Side-chain replacements in a nanobody against a Bacteroidota sorting-domain protein

The target is a secretion system C-terminal sorting domain-containing protein from unclassified Bacteroidota, possibly just one domain of it.

Target sequence: MSYNITFGINVITTGNENIFTEKQNISVFPNPSVTHTTINFSNPNNERFSLIIFNPIGQVVSKIDGIKNNSIRINTKDLKSGVYFFQLQNQYGIAGNGKFIRE

Starting nanobody, our first template, numbered sequentially along the chain: EVQLVESGGGLVQPGGSLRLSCAASDYTFSDYDMGWYRQAPGKGREFVAAILSDGYTVYADSVKGRFTISRDNSKNTVYLQMNSLRAEDTAVYYCAAYSDSGLAGLYWGQGTQVTVSS

Folding the sequences together gives this model.
């Protein structure tokens, strides 16, 4: 378990916490990843999200559209070992970002 | 802003060793995950190794067992010990610093040449 982020009015169980002034309650587990990782985020308004994954030189390595849940499982088996960045986007723009390690 | 300066590259015979250093100019060096990448002529830049701020290390399969990444936060420096060098390790080696700000927080050094040749 990497990080757990709790919203302001929270009934969510505590775990690992990030301190953010504007962060969107994003966690990534497992991290480092070998074959899969899961990005969890808050979606109280049932918005549609896109997830974009980049390598460090800015090339898009994966894009997933139409995410309606608050969780997205990512197959990392075909990614080379390294550091990867991701952005969550909704209809208004970037709603969150983060990084993960592919082992 | 982080400035990264690599050093320690050079010409070495196959089977030889080199130690690369990357000095960082940022007062918050201990907060960064750090990494090494390399780029051979005509090829894309590829991952070599990373060391997280908590000391966890990750290696590309091609270098596991031969290369060791380490850091010294008191000197704002990350190292890459390269042993058992092969011709295919010939490349410009780049230091990288990763922040939580996505690609906008990614910093690269200017690189140091490593040439493995008989």
């Amino acid at each position: 378990m990497s990080y757990n982020i709790t919203f302001g009015i929270n009934v969510i169980t505590t775990g690992n916490e990030n301190i953010f002034t504007e962060k969107q309650n994003i966690s990534v587990f497992p991290n480092p990843s070998v074959t899969h990782t899961t990005i969890n985020f808050s979606n109280p308004n049932n918005e549609r999200f896109s997830l974009i994954i980049f390598n460090p030189i800015g090339q898009v390595v994966s894009k997933i559209d139409g995410i309606k849940n608050n969780s997205i499982r990512i197959n990392t088996k075909d990614l080379k070992s390294g550091v990867y960045f991701f952005q969550l986007q909704n209809q208004y723009g970037i709603a969150g970002n983060g990084k993960f390690i592919r082992e | 802003e982080v400035q990264l300066v690599e050093s320690g590259g050079g010409l070495v015979q196959p089977g030889g060793s080199l130690r690369l250093s990357c000095a960082a100019s940022d007062y918050t060096f201990s907060d960064y995950d750090m990494g090494w990448y390399r780029q051979a002529p005509g090829k894309g830049r590829e991952f070599v190794a990373a060391i997280l701020s908590d000391g966890y290390t990750v290696y590309a399969d091609s270098v596991k067992g031969r290369f060791t990444i380490s850091r010294d936060n008191s000197k704002n420096t990350v190292y890459l010990q390269m042993n058992s060098l092969r011709a295919e390790d010939t490349a410009v080696y780049y230091c990288a610093a990763y922040s939580d700000s996505g690609l906008a927080g990614l910093y690269w050094g200017q690189g140091t040449q490593v040439t493995v040749s008989s």

All structures and binding outcomes here are predictions, with no experimental measurement behind them.

1. If we change the binder's aspartate 33 to asparagine and tyrosine 59 to phenylalanine, do we lose affinity? Prediction: yes, it falls sharply. In the template, Asp33 of CDR1 forms a salt bridge with target Lys99, while Tyr59 of CDR2 only grazes target Ser81. The mutant cannot be placed reliably on the target. Losing the charge is a plausible cause, but the two replacements are not separated.

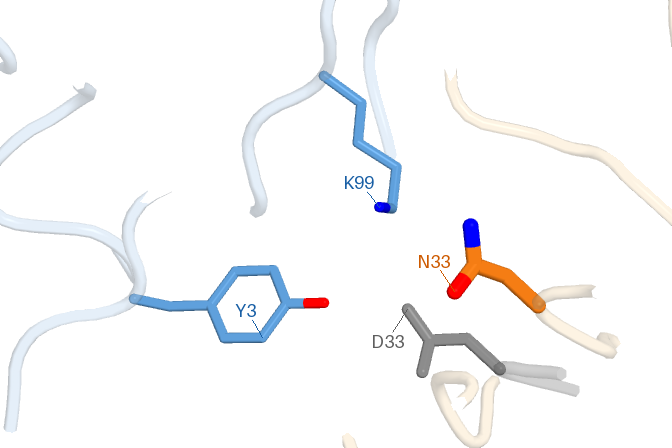
Aspartate 33 to asparagine near target Tyr3 and Lys99, with the old side chain gray, the new one orange and target residues blue. Throughout, dashed lines are the polar contacts of just the one model drawn; the text follows the consensus of the predictions, so the two can differ.

2. Should changing valine 58 to glutamine make the mutant bind worse than the template? Prediction: yes, far worse. Val58 in CDR2 rests against Ile101 on a target strand, and with glutamine no dependable binding arrangement emerges. A longer, polar side chain probably suits this greasy contact poorly.

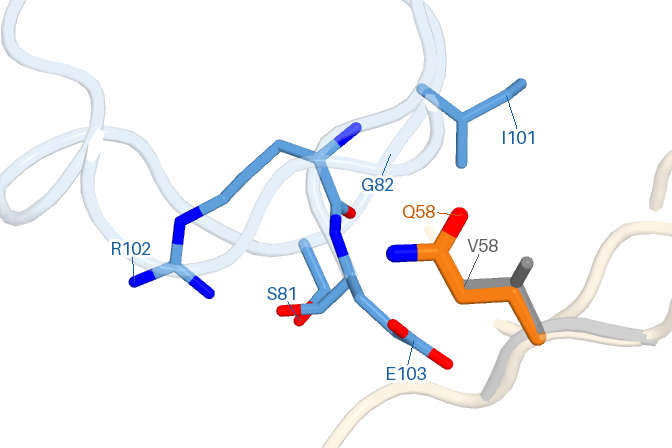
Valine 58 to glutamine, laid onto the template's pose, with target Ser81, Gly82, Ile101, Arg102 and Glu103.

3. What does changing tyrosine 56 to tryptophan and tyrosine 98 to isoleucine do to the interaction? Prediction: it loosens it. Tyr56 in CDR2 lies against target Pro32 and hydrogen-bonds to target Glu103, while Tyr98 in CDR3 covers target Val83, Phe85 and Lys99. One ring grows and the other disappears, but the mutant's placement is too uncertain to show which matters.

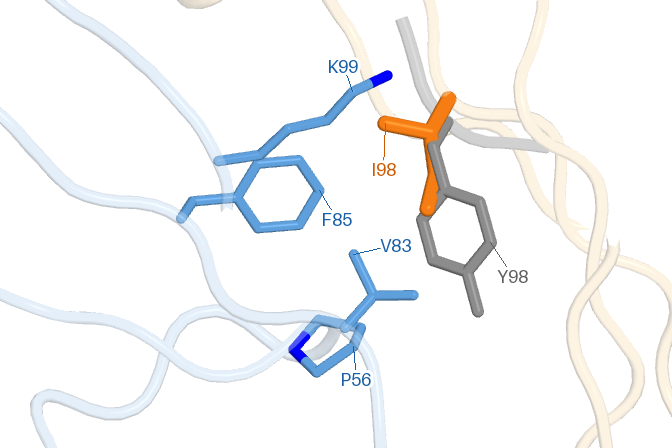
Tyrosine 98 to isoleucine, with target Pro56, Val83, Phe85 and Lys99.

4. Which way does binding move with leucine 52 to phenylalanine and tyrosine 59 to phenylalanine? Prediction: downward. Leu52 in CDR2 leans on target Ile101, and Tyr59 skims target Ser81. No trustworthy complex emerges. Both mutants carrying Phe59 fare poorly, but neither tests it alone.

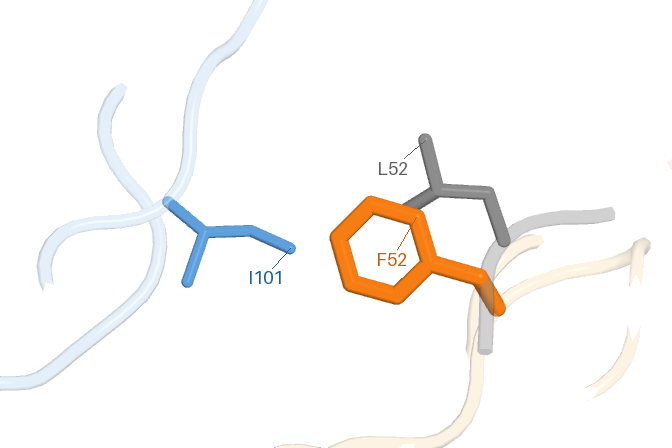
Leucine 52 to phenylalanine beside target Ile101.

5. Would tyrosine 56 to phenylalanine, with serine 99 to asparagine, hurt how the binder sticks? Prediction: no, likely no real effect. Phe56 gives up the hydrogen bond to target Glu103 but still lies against that residue and Pro32, suggesting that the ring matters more than the hydroxyl. In CDR3, Ser99 brushes target Phe85 and Lys99, and Asn99 brushes only the lysine. The template stays.

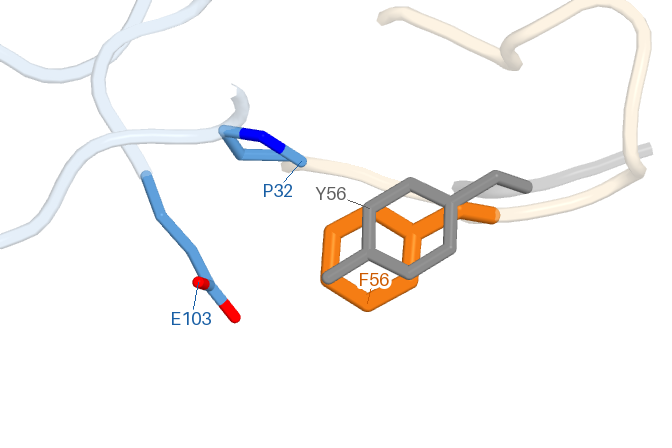
Tyrosine 56 to phenylalanine, with target Pro32 and Glu103.

6. What is the verdict on leucine 106 to methionine? Prediction: neutral, with binding about unchanged. Leu106 in CDR3 sits against Pro56 in a target loop. Methionine keeps that contact and also reaches target Phe85, yet the extra nonpolar contact brings no evident benefit, so leucine stays.

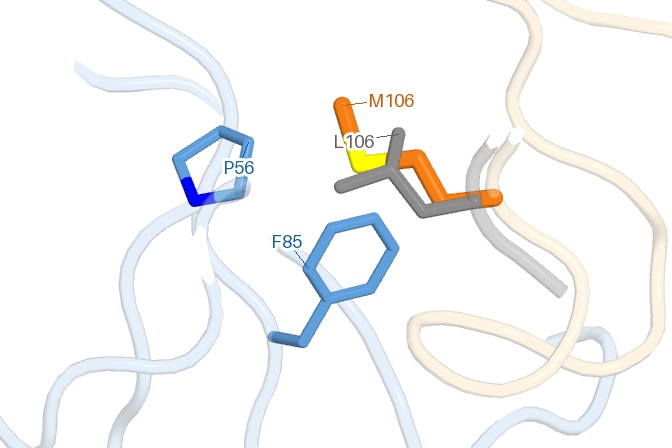
Leucine 106 to methionine, with the old binder laid onto the new pose, beside target Pro56 and Phe85.

7. If we change leucine 106 to threonine, do we lose affinity? Prediction: no, we gain a great deal. Threonine still touches target Pro56 and now hydrogen-bonds to its backbone, which neither the leucine nor the methionine side chain can do. Binder Tyr98 also reaches Pro56, while binder Ser101 and Leu103 meet target Asn97, with Leu103 leaving target Phe54, Gly58 and Phe85. The new bond plausibly anchors CDR3. This mutant becomes the template.

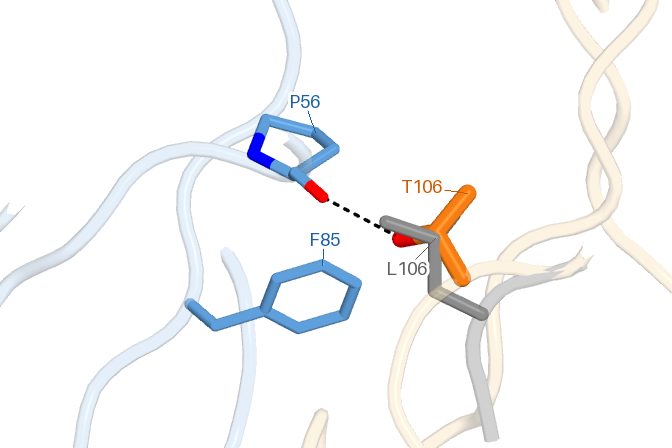
Leucine 106 to threonine, with the old binder laid onto the new pose, beside target Pro56 and Phe85.

8. Should threonine 106 to isoleucine bind worse than the new template? Prediction: yes, worse. Isoleucine is branched like threonine and contacts target Pro56 and Phe85, but the backbone hydrogen bond is gone. The binder shifts, and its Ser101 and Leu103 leave target Asn97. This supports the inference that the hydroxyl is what counts.

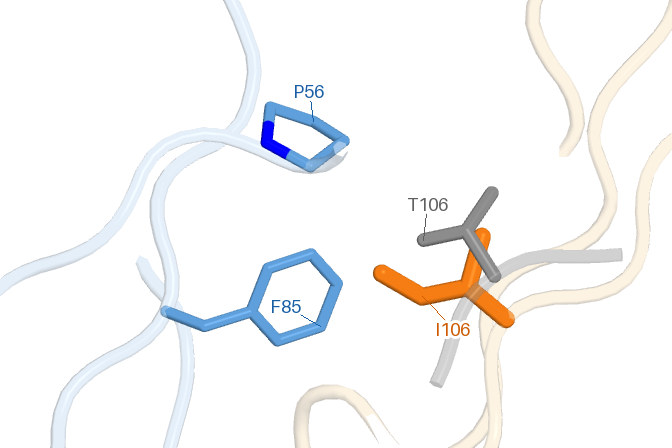
Threonine 106 to isoleucine, with target Pro56 and Phe85.

9. What does leucine 52 to phenylalanine, with threonine 57 to arginine, do to the interaction? Prediction: it loosens it greatly. Phe52 keeps the contact with target Ile101 and adds Val83. Thr57 in CDR2 lightly touches target Glu103, whereas Arg57, despite its complementary charge, finds no lasting partner. These contacts do not explain so large a loss.

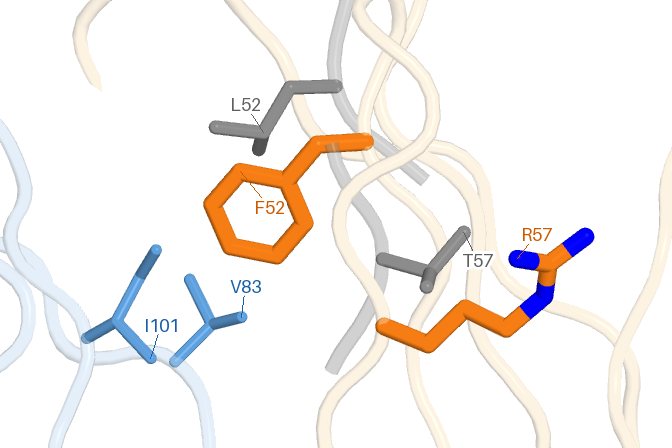
Leucine 52 to phenylalanine and threonine 57 to arginine, with target Val83 and Ile101.

10. Which way does binding move with serine 99 to leucine? Prediction: steeply downward. Like serine, leucine makes only glancing contact with target Phe85 and Lys99, but the binder shifts and its Ser101 loses target Asn97. A larger nonpolar side chain may disturb the shape of CDR3.

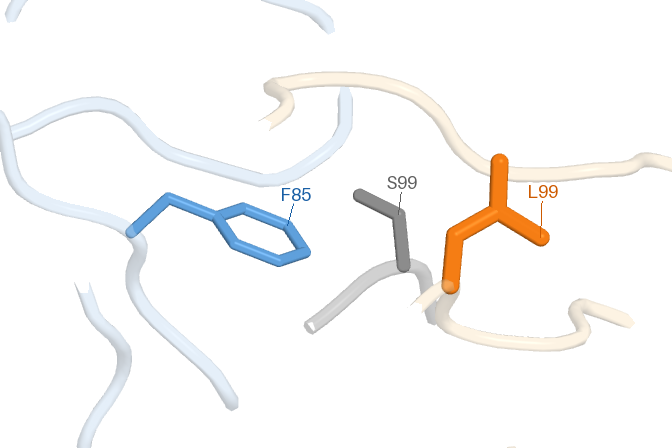
Serine 99 to leucine near target Phe85.

11. Would glycine 105 to glutamate hurt how the binder sticks? Prediction: yes, it should hurt. Gly105 in CDR3 has no persistent contact, and glutamate just grazes target Phe85. Binder Asp100 gains a salt bridge with target Lys99 and binder Ala104 meets target Phe54, but binder Ser101 and Leu103 lose target Asn97. In this template, the rearrangement apparently costs more than it returns.

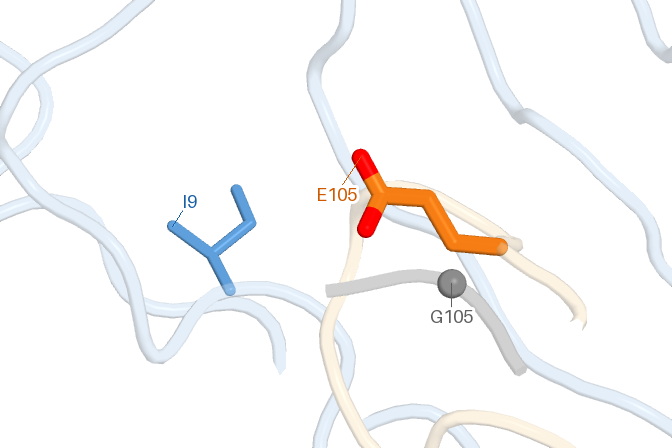
Glycine 105 to glutamate, with target Ile9.

12. What is the verdict on serine 99 to phenylalanine? Prediction: strongly unfavourable. The ring keeps none of serine's light contacts with target Phe85 and Lys99. Binder Leu103 trades target Asn97 for Phe54, and binder Ser101 meets target Gly98. As with leucine, nonpolar bulk here seems to unsettle the loop.

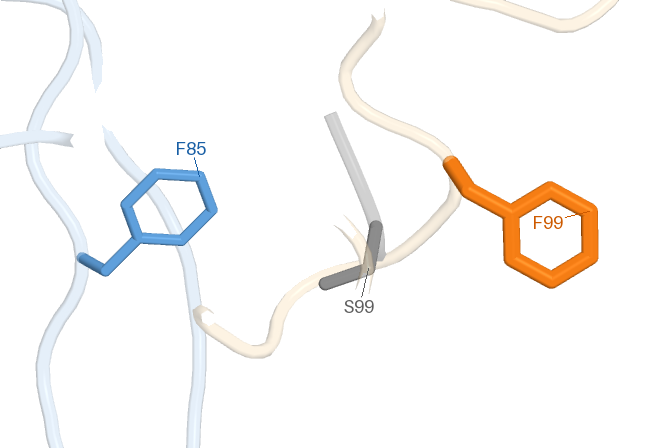
Serine 99 to phenylalanine near target Phe85.

13. If we change serine 99 to threonine and threonine 106 to leucine, do we lose affinity? Prediction: yes, it falls. Thr99 has no stable contact, and Leu106 touches target Pro56 and Phe85 without the backbone hydrogen bond. Binder Tyr98 loses Pro56, and the CDR3 contacts with target Asn97 go too. Restoring leucine could account for the drop, so the effect of Thr99 remains unclear.

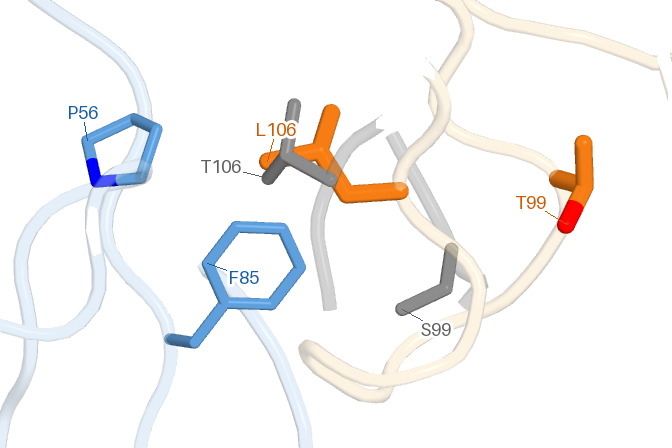
Threonine 106 to leucine and serine 99 to threonine, with target Pro56 and Phe85.

14. Should leucine 103 to aspartate, with threonine 106 to serine, bind worse than the template? Prediction: yes, far worse, with no reliable placement. In the template, Leu103 lies against target Ile19 and Asn97, and Thr106 holds target Pro56. Aspartate puts a charge where a greasy side chain sat, while serine keeps a hydroxyl but lacks threonine's methyl group. Either could contribute.

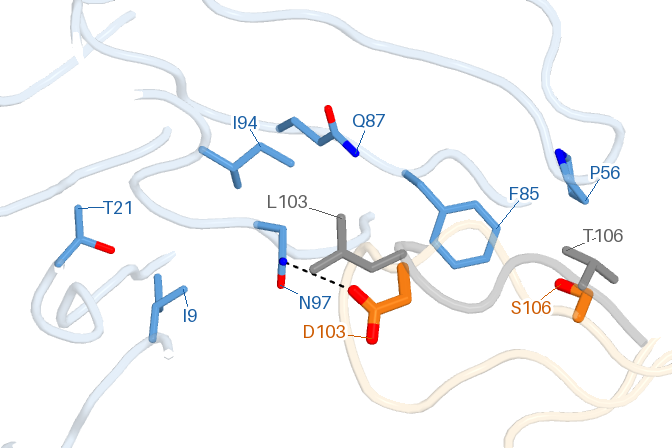
Leucine 103 to aspartate and threonine 106 to serine, with target Ile9, Thr21, Pro56, Phe85, Gln87, Ile94 and Asn97.

15. What does leucine 52 to threonine, with tyrosine 98 to leucine, do to the interaction? Prediction: it tightens it. Thr52 only skims target Ile101, while Leu98 keeps tyrosine's contacts with target Pro56, Val83 and Phe85, so that nonpolar patch seems not to need a ring. Binder Asp100 gains a salt bridge with target Lys99, and binder Leu103 moves from target Asn97 to Phe54 and Pro56. Binder Ser101 also leaves Asn97, and Thr106 fits less closely against Pro56. Neither replacement can take sole credit, and both enter the template.

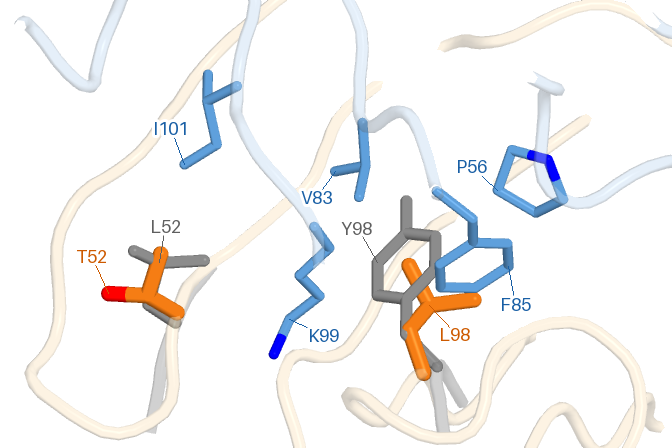
Tyrosine 98 to leucine and leucine 52 to threonine, with target Pro56, Val83, Phe85, Lys99 and Ile101.

16. Which way does binding move with valine 58 to histidine? Prediction: sharply downward. Val58 now nestles against target Ile101 and Glu103, and with histidine no convincing complex forms. Together with the glutamine mutant, this suggests a site suited to a small nonpolar side chain.

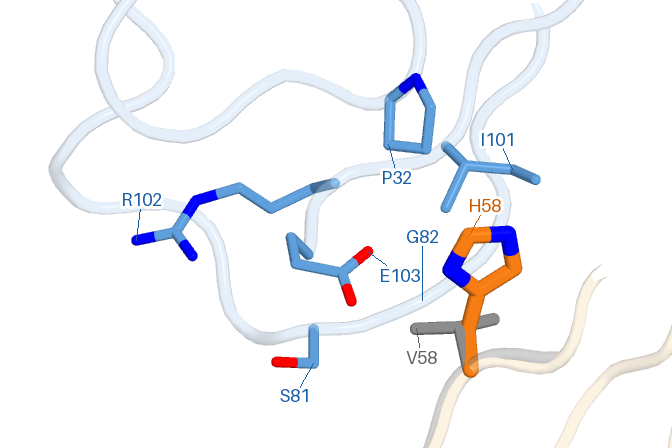
Valine 58 to histidine, laid onto the template's pose, with target Pro32, Ser81, Gly82, Ile101, Arg102 and Glu103.

17. Would alanine 104 to proline, with glycine 105 to glutamate, hurt how the binder sticks? Prediction: no, it should help. Neither original CDR3 residue holds a contact. Pro104 now settles against target Phe54, Phe85, Gln87 and Asn97, while Glu105 grazes Phe85. The binder shifts, its Leu103 leaves target Phe54, Pro56 and Gly58, and its Asp100 lies along target Gly98, with backbone hydrogen bonds involving Asn97 and Lys99. Proline may both fill the patch and stiffen the loop. Glu105 alone hurt an earlier template, which points toward proline, though proline is never tested alone. Both replacements carry forward.

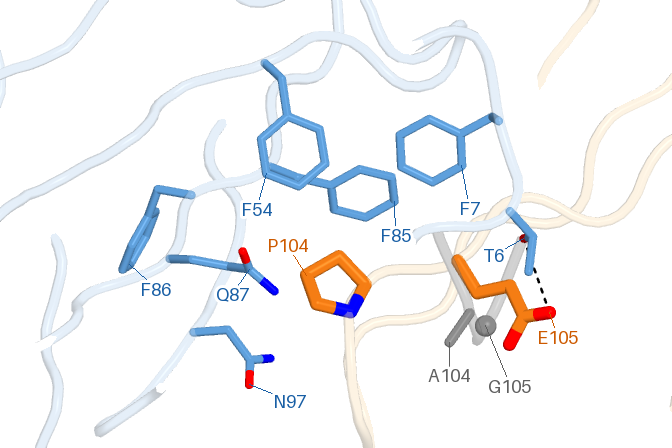
Alanine 104 to proline and glycine 105 to glutamate, with the old binder laid onto the new pose, near target Thr6, Phe7, Phe54, Phe85, Phe86, Gln87 and Asn97.

18. What is the verdict on glycine 102 to glutamine? Prediction: neutral. This CDR3 position makes a backbone hydrogen bond with target Asn97 either way, so the added side chain seems to contribute little. Glycine stays.

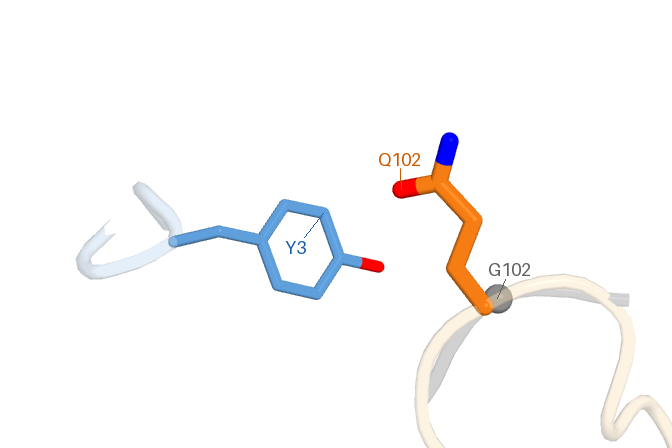
Glycine 102 to glutamine, with target Tyr3.

Which design is best overall? It is mutant 17, which differs from the start by Thr52, Leu98, Pro104, Glu105 and Thr106. It is predicted to bind far better than the starting nanobody, with a confidently modelled interface.

Final sequence: EVQLVESGGGLVQPGGSLRLSCAASDYTFSDYDMGWYRQAPGKGREFVAAITSDGYTVYADSVKGRFTISRDNSKNTVYLQMNSLRAEDTAVYYCAALSDSGLPETYWGQGTQVTVSS

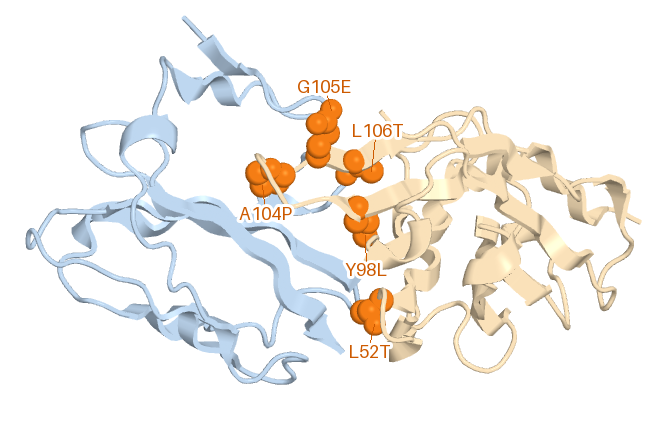
The final complex, with the target pale blue, the binder pale orange and side chains that differ from the start as orange spheres.

So what does this target want from a binder? Around the target's Pro56 and Ile57, the predictions favor a hydrogen-bonding threonine at binder position 106, in a setting of framework Tyr37, Arg45 and Trp108, with Phe47 nearby on target Ser81 and Gly82. On the nonpolar face formed by target Phe54, Val83 and Phe85, they favor Leu98 and Pro104, each gained alongside a partner replacement, Thr52 and Glu105 respectively.

Along the strand from target Asn97 to Lys99, the favored design offers backbone hydrogen bonds from positions 100 and 102, and the acidic Asp33 and Asp100 pair with the lysine. Its Leu103 rests on target Ile94. Near target Pro32, Ile101 and Glu103, the predictions favor a tyrosine or phenylalanine ring at binder position 56 and a compact valine at 58.

They argue against larger polar residues at 58, bulky nonpolar ones at 99 and purely nonpolar ones at 106. Phe52, Phe59, Arg57, Asn33, Asp103, Ser106, Trp56 and Ile98 also call for caution, although each fares poorly only as part of a pair.